# Reshaping a minibinder for a Paenibacillus peptidase

The target is a C40 family peptidase from Paenibacillus, or possibly one domain of it: MTTRIGKTLLSIGICSTVALSGSILSDASVMKAEAAYSTSVANKVIQTGKKYIGTPYVFGAKTGRTSAFDCSSFTQYIFKKNGIKLPRSSRQQSKVGTKVSKTKLLPGDLIFSDTNRDGVINHVSVYLGNNKIIHTYKKGVGVTISNFKGSAWDKTFVTARRVIR

The starting design is a 71-residue minibinder: QMSREEMKAFMHQMQEFMEAIFEMMDKNDDDDDDDENARYAQRLLEQGQPYFEEYEEAMEEFMEMEFGDDQ

Predicted structure:
């Protein structure tokens, strides 16, 4: 009786200690990763995006192509080049990562807008800092940098997401 | 010449159609049926280009009407 009870208590104690320590370390690591913002990765994503300034806009542009983009294939490409997978549509991208308030935007944050005001997200852009965004939205302009505050994308803002760690 | 409301309705319909196509593309990662769906989705995108060009024109016109001074 004593030997069996002693083994059970020791096993429970070891599992509880390991699980608690593992949970605490895991939670701390997750909190640090969510609080930690990689300026290096953000700069790489932004530099990748800037290489494509002027690339034509085509609605529904093929995934993985660099000869034409739409708003969400552009973000999908430049993030994938830097180790961050995004889904294909802006609507799906708006559900990824951590929500960010408009007043706490950092370079590399994704900004989502409903530019035709139909109640559904239809546009994504990348915040550059200093009131600038990089995105593509118009045939003939292609990938470009725009002012954010006071723009259509600010006025139709829905949410922002941080996916850079 | 579409009215503002007609442009919004057309753009909404095209966005819903496109979202369905994108969902087919995102589901293609894991099996042979997904590969066929991805090829079909890409063919729909290519065949739909004239309508997508109309979407692009409607969006440009809408944005100019609504936000021309703020761009």
């Amino acid at each position: 009786m004593t030997t069996r009870i002693g083994k059970t208590l020791l096993s429970i104690g070891i599992c509880s200690t390991v699980a608690l320590s593992g949970s605490i370390l895991s939670d701390a690591s997750v909190m640090k990763a969510e609080a930690a913002y990689s300026t290096s990765v953000a700069n790489k994503v932004i530099q990748t995006g800037k290489k494509y300034i002027g690339t034509p806009y085509v609605f529904g542009a093929k995934t993985g192509r660099t000869s034409a983009f739409d708003c969400s294939s552009f973000t999908q490409y430049i993030f994938k080049k830097n180790g961050i997978k995004l889904p294909r549509s802006s609507r799906q991208q708006s559900k990824v990562g951590t929500k960010v308030s408009k007043t706490k935007l950092l370079p590399g944050d994704l900004i989502f807008s409903d530019t035709n005001r139909d109640g559904v997200i239809n546009h994504v852009s990348v915040y550059l800092g200093n009131n600038k965004i990089i995105h593509t939205y118009k045939k003939g302009v292609g990938v470009t940098i725009s002012n954010f505050k006071g723009s259509a994308w600010d006025k139709t803002f829905v949410t922002a997401r941080r996916v850079i760690r | 010449q579409m009215s503002r409301e007609e442009m919004k309705a057309f753009m909404h319909q095209m966005q819903e159609f496109m979202e369905a196509i994108f969902e087919m593309m995102d589901k293609n990662d894991d099996d042979d049926d997904d590969d066929e769906n991805a090829r079909y989705a890409q063919r729909l995108l290519e065949q739909g280009q004239p309508y997508f060009e109309e979407y692009e024109e409607a969006m440009e016109e809408f944005m100019e009407m609504e936000f021309g001074d703020d761009q």

The site is mostly loops. Both binder helices meet the target's aromatic F59. Helix 1 also runs past target R88, S89 and R91 and the N116–D118 loop, while helix 2 reaches target T115, K138 and A152. Every structure and binding effect described here is a computational prediction, not a measurement.

## Trial 1: M25Q, D26Q and D29E

Binder M25 grazes target T63, D26 hydrogen-bonds to the backbone of target R88, and D29 forms a salt bridge with target K85. Do these swaps help or harm binding?

They are predicted to help. The contacts do not explain why: binder Q25 and E29 find no lasting partner and Q26 only brushes target Q92, although binder M14 now meets target F59. All three swaps carry forward into the best design so far.

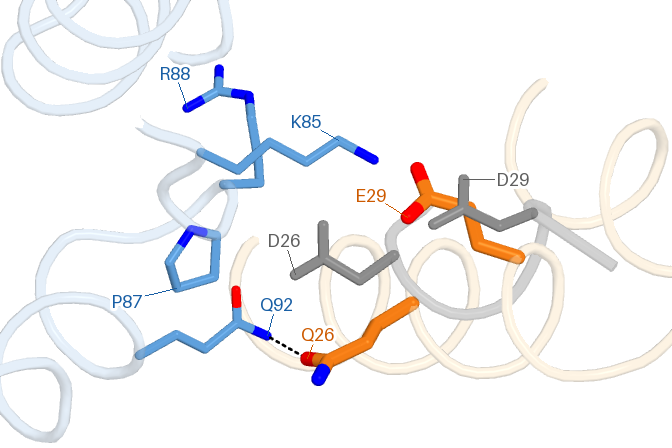
D26Q and D29E, with old side chains gray, new ones orange, and target K85, P87, R88 and Q92 blue. These views use one predicted model apiece and draw its polar contacts as dashes; the discussion ignores those that don't recur across predictions.

## Trial 2: E19T, Y55W and F62H

Binder E19 hydrogen-bonds to target S89, while Y55 and F62 rest against target F59 and N116, respectively. Are these swaps likely to reinforce the interaction?

No, they are predicted to undermine it severely, leaving no reliable bound arrangement. Threonine may fall short of target S89, or tryptophan may fit poorly, but the causes cannot be separated.

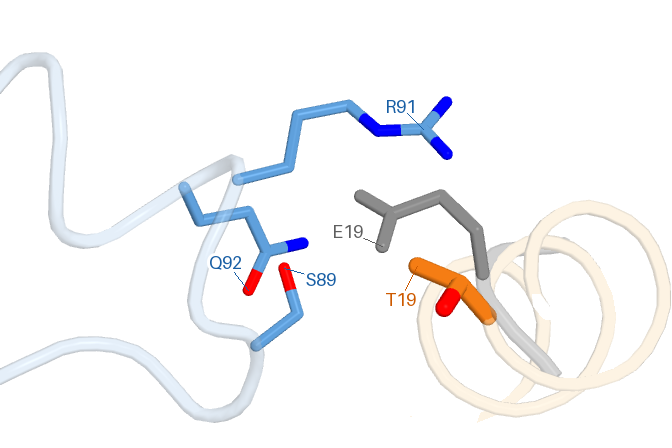
E19T with target S89, R91 and Q92.

## Trial 3: M11F, F52L and F62M

Binder M11 and F62 lie against target N116, and F52 against target F59. Is this hydrophobic reshuffle an upgrade?

No, it is a large predicted downgrade. Binder L52 and M62 keep their partners, but F11 scarcely reaches target N116, and binder K8 and H12 lose their hydrogen bonds to that loop. The hold there probably loosens.

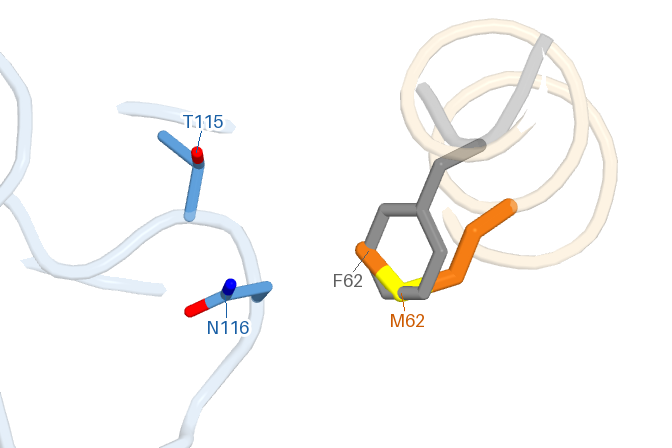
F62M with target T115 and N116.

## Trial 4: E16K, E23R and F52A

Binder E16 pairs with target R91, E23 skims target Q92, and F52 leans on target F59. Would these swaps hurt how the binder sticks?

Yes, they are predicted to hurt badly, and no dependable complex emerges. Plausibly, lysine repels target R91 while alanine leaves target F59 less covered.

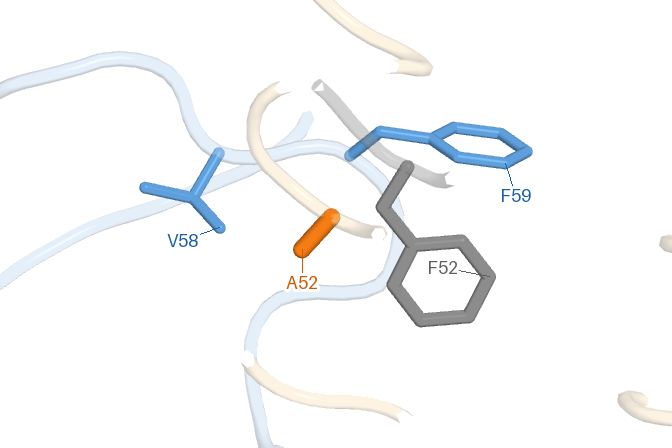
F52A with target V58 and F59.

## Trial 5: M18K, F22Q and F62Y

Binder M18 touches target F59 and G60, F22 lies along target R88 and S89, and F62 meets target N116. Does making them more polar help or harm?

It harms predicted binding. Binder Q22 and Y62 gain hydrogen bonds to target D70 and the N116 backbone, but binder E56 loses target Y57 and F59. The charge of K18 beside the target's F59 ring may outweigh the gains.

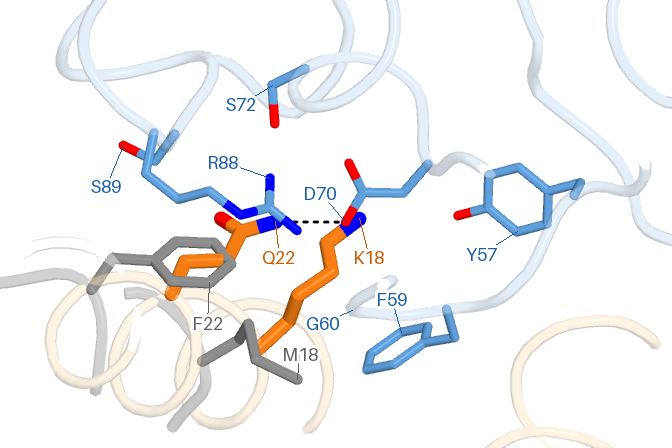
F22Q and M18K with target F59, G60, D70, R88 and S89.

## Trial 6: M14V, F22W and Y55F

Binder M14 and Y55 touch target F59, and F22 contacts target R88 and S89. Should these swaps strengthen the interaction?

No, it is expected to weaken sharply, and the binder's placement becomes uncertain. Tryptophan may be too bulky at position 22, or the hydroxyl of Y55 may matter.

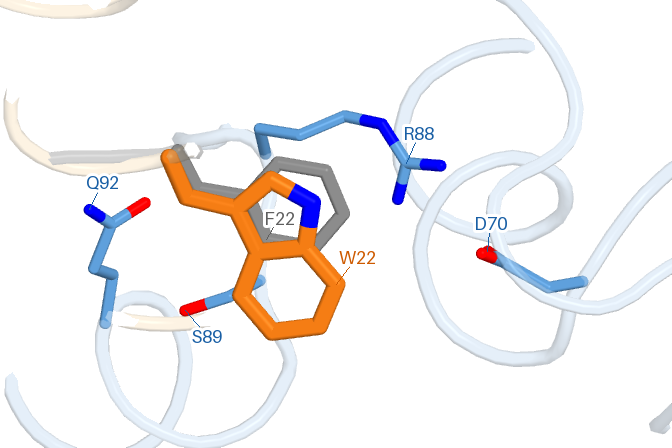
F22W with target D70, R88, S89 and Q92.

## Trial 7: Q15H, E16D and Y55I

Binder Q15 hydrogen-bonds to target N116, E16 pairs with target R91, and Y55 covers target F59. Is this set an upgrade?

No, it is a steep computed downgrade, with no trustworthy structure. Losing the tyrosine is one possible cause, though nothing isolates it.

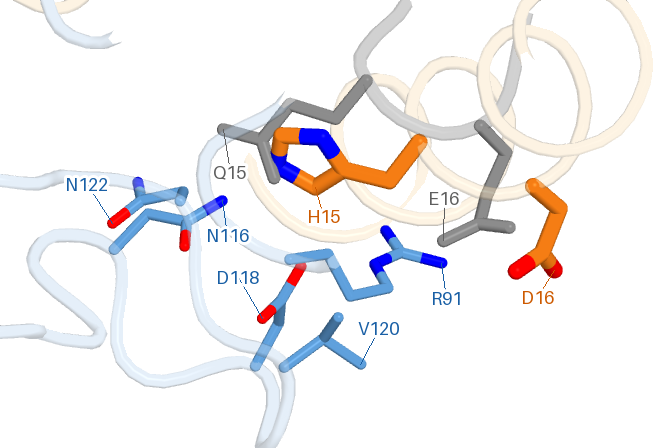
Q15H and E16D with target R91, N116, D118 and N122.

## Trial 8: E23D, Y55L and F62H

Binder E23 brushes target Q92, while Y55 and F62 sit against target F59 and N116. Would these swaps weaken the grip?

Yes, the predicted loss is large, and the binder has no clear placement. Every trial replacing Y55 so far ends this way, suggesting that hydrophobicity alone is not enough there.

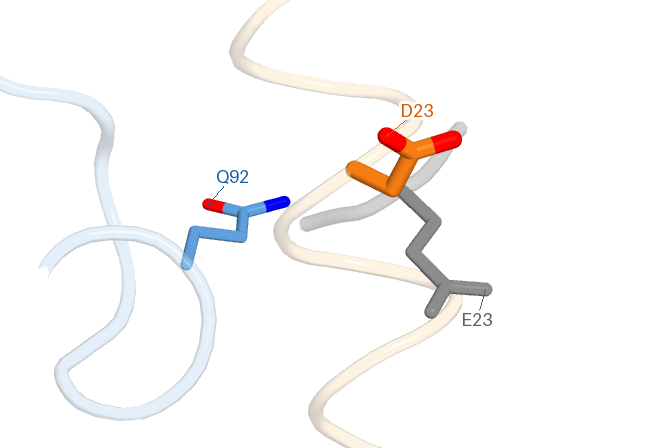
E23D with target Q92.

## Trial 9: M14A, Q15K and M63F

Binder M14 touches target F59, Q15 meets target N116 and N122, and M63 rests on target T115 and W153. Do these swaps help or harm?

They are predicted to harm, even though binder K15 forms salt bridges with target D114 and D118. Binder F63 shifts to target A152, and neither A14 nor Y55 holds target F59. Exposed charge pairs may not repay that lost packing.

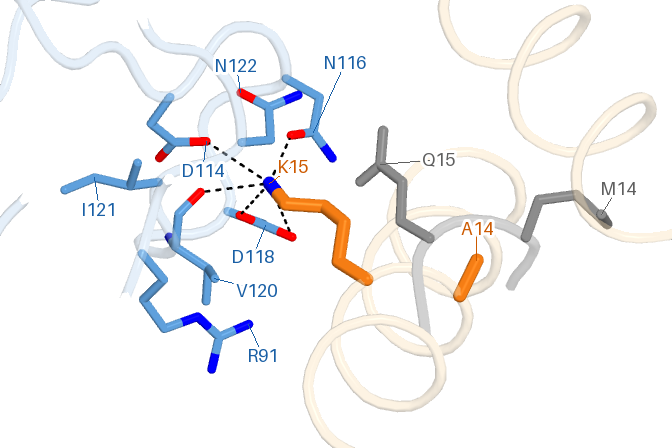
Q15K and M14A with target D114, N116, D118, V120 and N122.

## Trial 10: E16D, F22T and Q71F

Binder E16 pairs with target R91, F22 lies on target R88 and S89, and Q71 touches target W153. Are these swaps likely to reinforce binding?

No, predicted binding stays about the same, and they are not kept. Binder D16 preserves the salt bridge, T22 still meets target R88, and F71 adds target Y137 and K138. Packing by a presumably mobile chain end may be worth little.

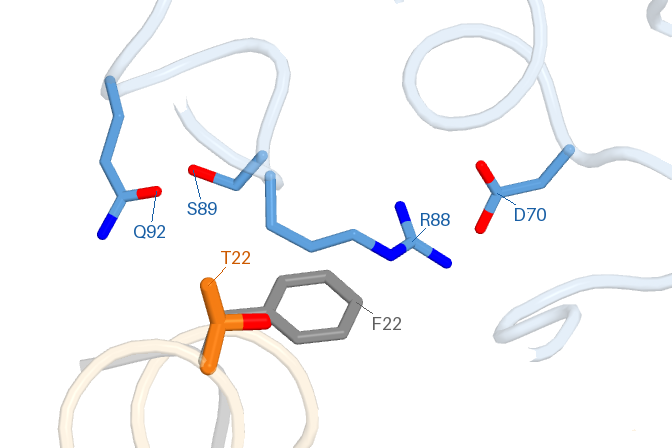
F22T with target D70, R88, S89 and Q92.

## Trial 11: E16D, E60M and F62L

Binder E16 and E60 form salt bridges with target R91 and K138, and F62 contacts target N116. Is this combination an upgrade?

No, it is a major predicted downgrade. Binder D16 and L62 keep their partners, but M60 lies against target Y137 and K138 without a charge pair. Binder K8 and Q15 also lose hydrogen bonds to target R117 and N116, perhaps because that loop needs a ring at binder position 62.

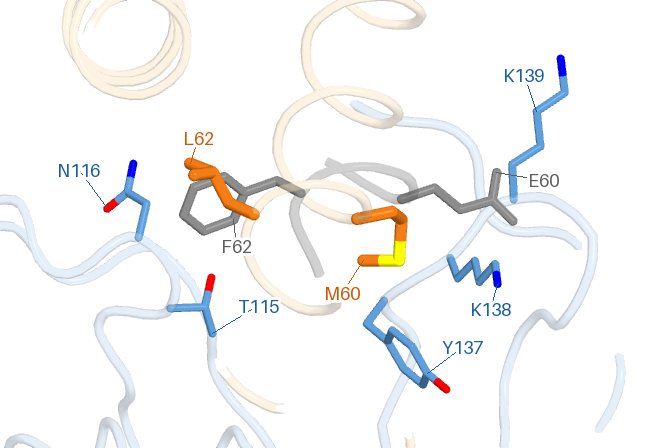
E60M and F62L with target N116, Y137 and K138.

## Trial 12: Q26D, M59R and M63F

Binder Q26 grazes target Q92, M59 meets target N116, and M63 touches target T115 and W153. Would these swaps hurt binding?

No, little effect is predicted, and none carries forward. Binder D26 and R59 hydrogen-bond to the backbones of target R88 and Y137, and F63 adds target Y137 and A152. Contacts lost around target F59 and G60 may cancel those gains.

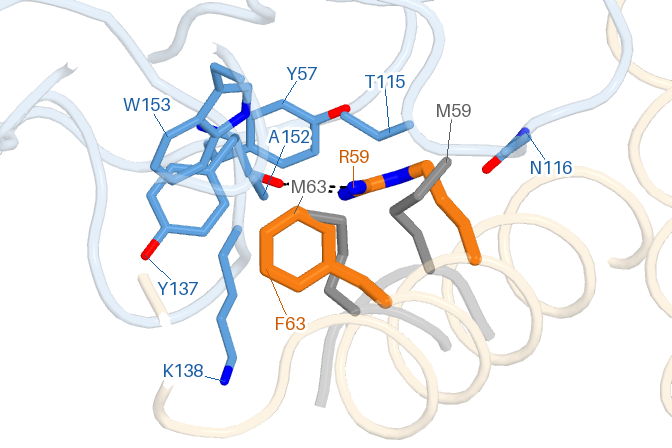
M63F and M59R with target T115, N116, Y137, A152 and W153.

## Trial 13: F22Q, A58V and F67Y

Binder F22 lies along target R88 and S89, A58 has no regular partner, and F67 nestles among target R117, A152, K155 and T156. Do these swaps help or harm?

They help predicted binding, and this becomes the best design so far. Binder Q22 hydrogen-bonds to target D70, and Y67 to target R117 and the T115 backbone, while V58 stays out of contact. Adding hydrogen bonds while retaining much of the packing probably suits these polar patches, though no swap earns sole credit.

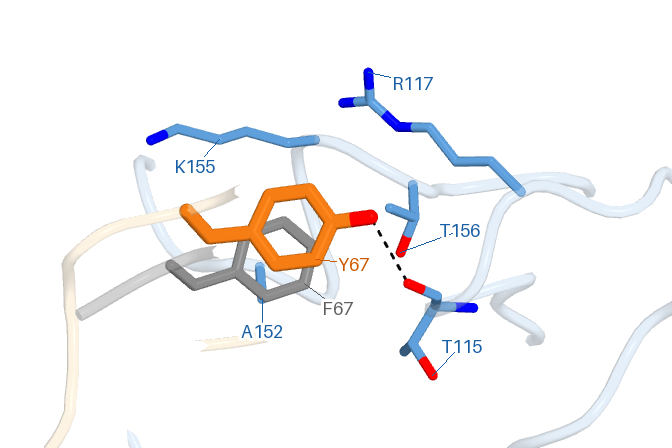
F67Y with target T115, R117, A152, K155 and T156.

## Trial 14: Q15Y, E23D and E56Q

Binder Q15 hydrogen-bonds to target N116, E23 skims target Q92, and E56 brushes target Y57 and K139. Is the interaction likely to be reinforced?

No, it is predicted to weaken. Binder Y15 reaches target F59, S90 and N122, Q56 meets target Y57, and D23 has no lasting contact. Binder I21, Q22 and L45 all leave target F59, so the larger tyrosine may disturb the fit.

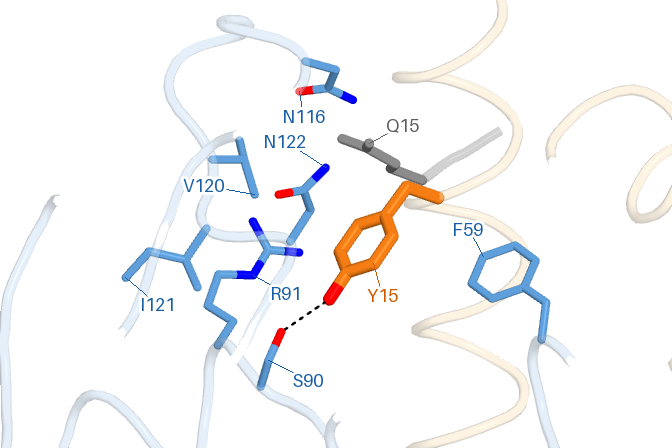
Q15Y with target F59, S90, N116 and N122.

## Trial 15: K8W, E19Y and Q25T

Binder K8 hydrogen-bonds to the target's R117 backbone, E19 engages target S89 and R91, and Q25 now hydrogen-bonds to target G60 and R88. Is replacing them an upgrade?

No, it is a predicted downgrade. Binder W8 and Y19 find the backbones of target N116 and I121, but T25 loses contact, and neither position 16 nor 19 keeps its salt bridge to target R91. Those losses probably dominate.

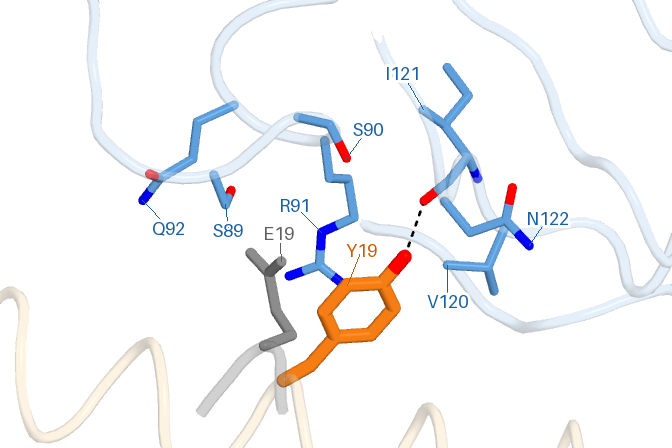
E19Y with target S89, R91, I121 and N122.

## Trial 16: Q15H, F52I and F62Y

Binder Q15 contacts target N116 and N122, F52 leans on target F59, and F62 on target N116. Would these swaps hurt how the binder sticks?

No, they are actually predicted to help, and all carry forward. Binder H15 and I52 stay against target N122 and F59, while Y62 adds a hydrogen bond to the target's N116 backbone. Binder M14 and F17 also settle on target F59. Since Q15H and F62Y each appear in an earlier losing trial, their value may depend on the accompanying swaps.

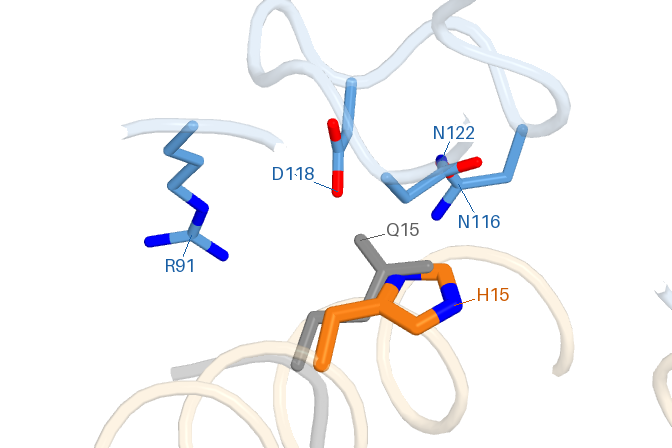
Q15H with target R91, N116, D118 and N122.

## Trial 17: Q25V, Y55W and Y67L

Binder Q25 hydrogen-bonds to target G60, A61 and R88, Y55 covers target F59, and Y67 bonds to the target's T115 backbone. Do these swaps help or harm?

They greatly harm predicted binding, leaving no credible bound structure. Valine and leucine side chains cannot make those hydrogen bonds, and replacing Y55 is again a suspect.

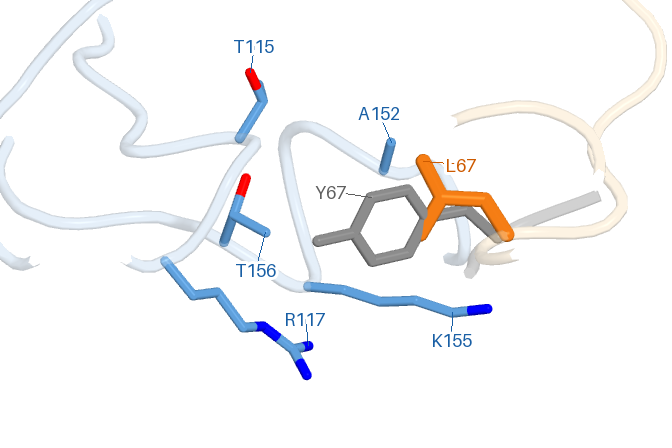
Y67L with target T115, R117, A152 and T156.

## What this target wants from a binder

The overall best design comes from trial 16 and is predicted to bind far better than the start, with a confidently modelled interface. It carries Q15H, F22Q, M25Q, D26Q, D29E, F52I, A58V, F62Y and F67Y.

Its sequence is: QMSREEMKAFMHQMHEFMEAIQEMQQKNEDDDDDDENARYAQRLLEQGQPYIEEYEEVMEEYMEMEYGDDQ

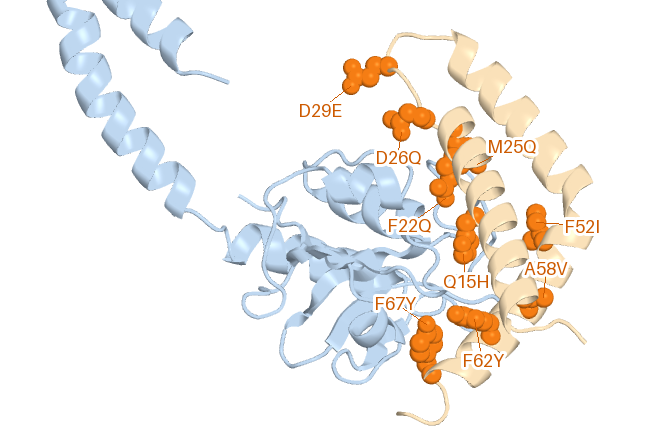
The final complex, with the target pale blue, the binder pale orange and side chains that differ from the start as orange spheres.

The predictions favor a hydrophobic cradle for target F59, built from binder M14, F17, M18, L45, I52 and Y55. Around it, they favor side chains that both pack and hydrogen-bond: glutamines at binder positions 22 and 25 near target D70 and R88, and tyrosines at 62 and 67 along the target's T115–R117 loop. Acidic residues at binder positions 16, 19 and 60 complement target R91 and K138.

They disfavor replacing binder Y55, putting histidine, methionine or leucine at 62, shortening Q25, placing lysine at 18, or giving up those acidic partners. Because the swaps always come in groups, each preference is an inference, and extra contacts alone do not ensure better predicted binding.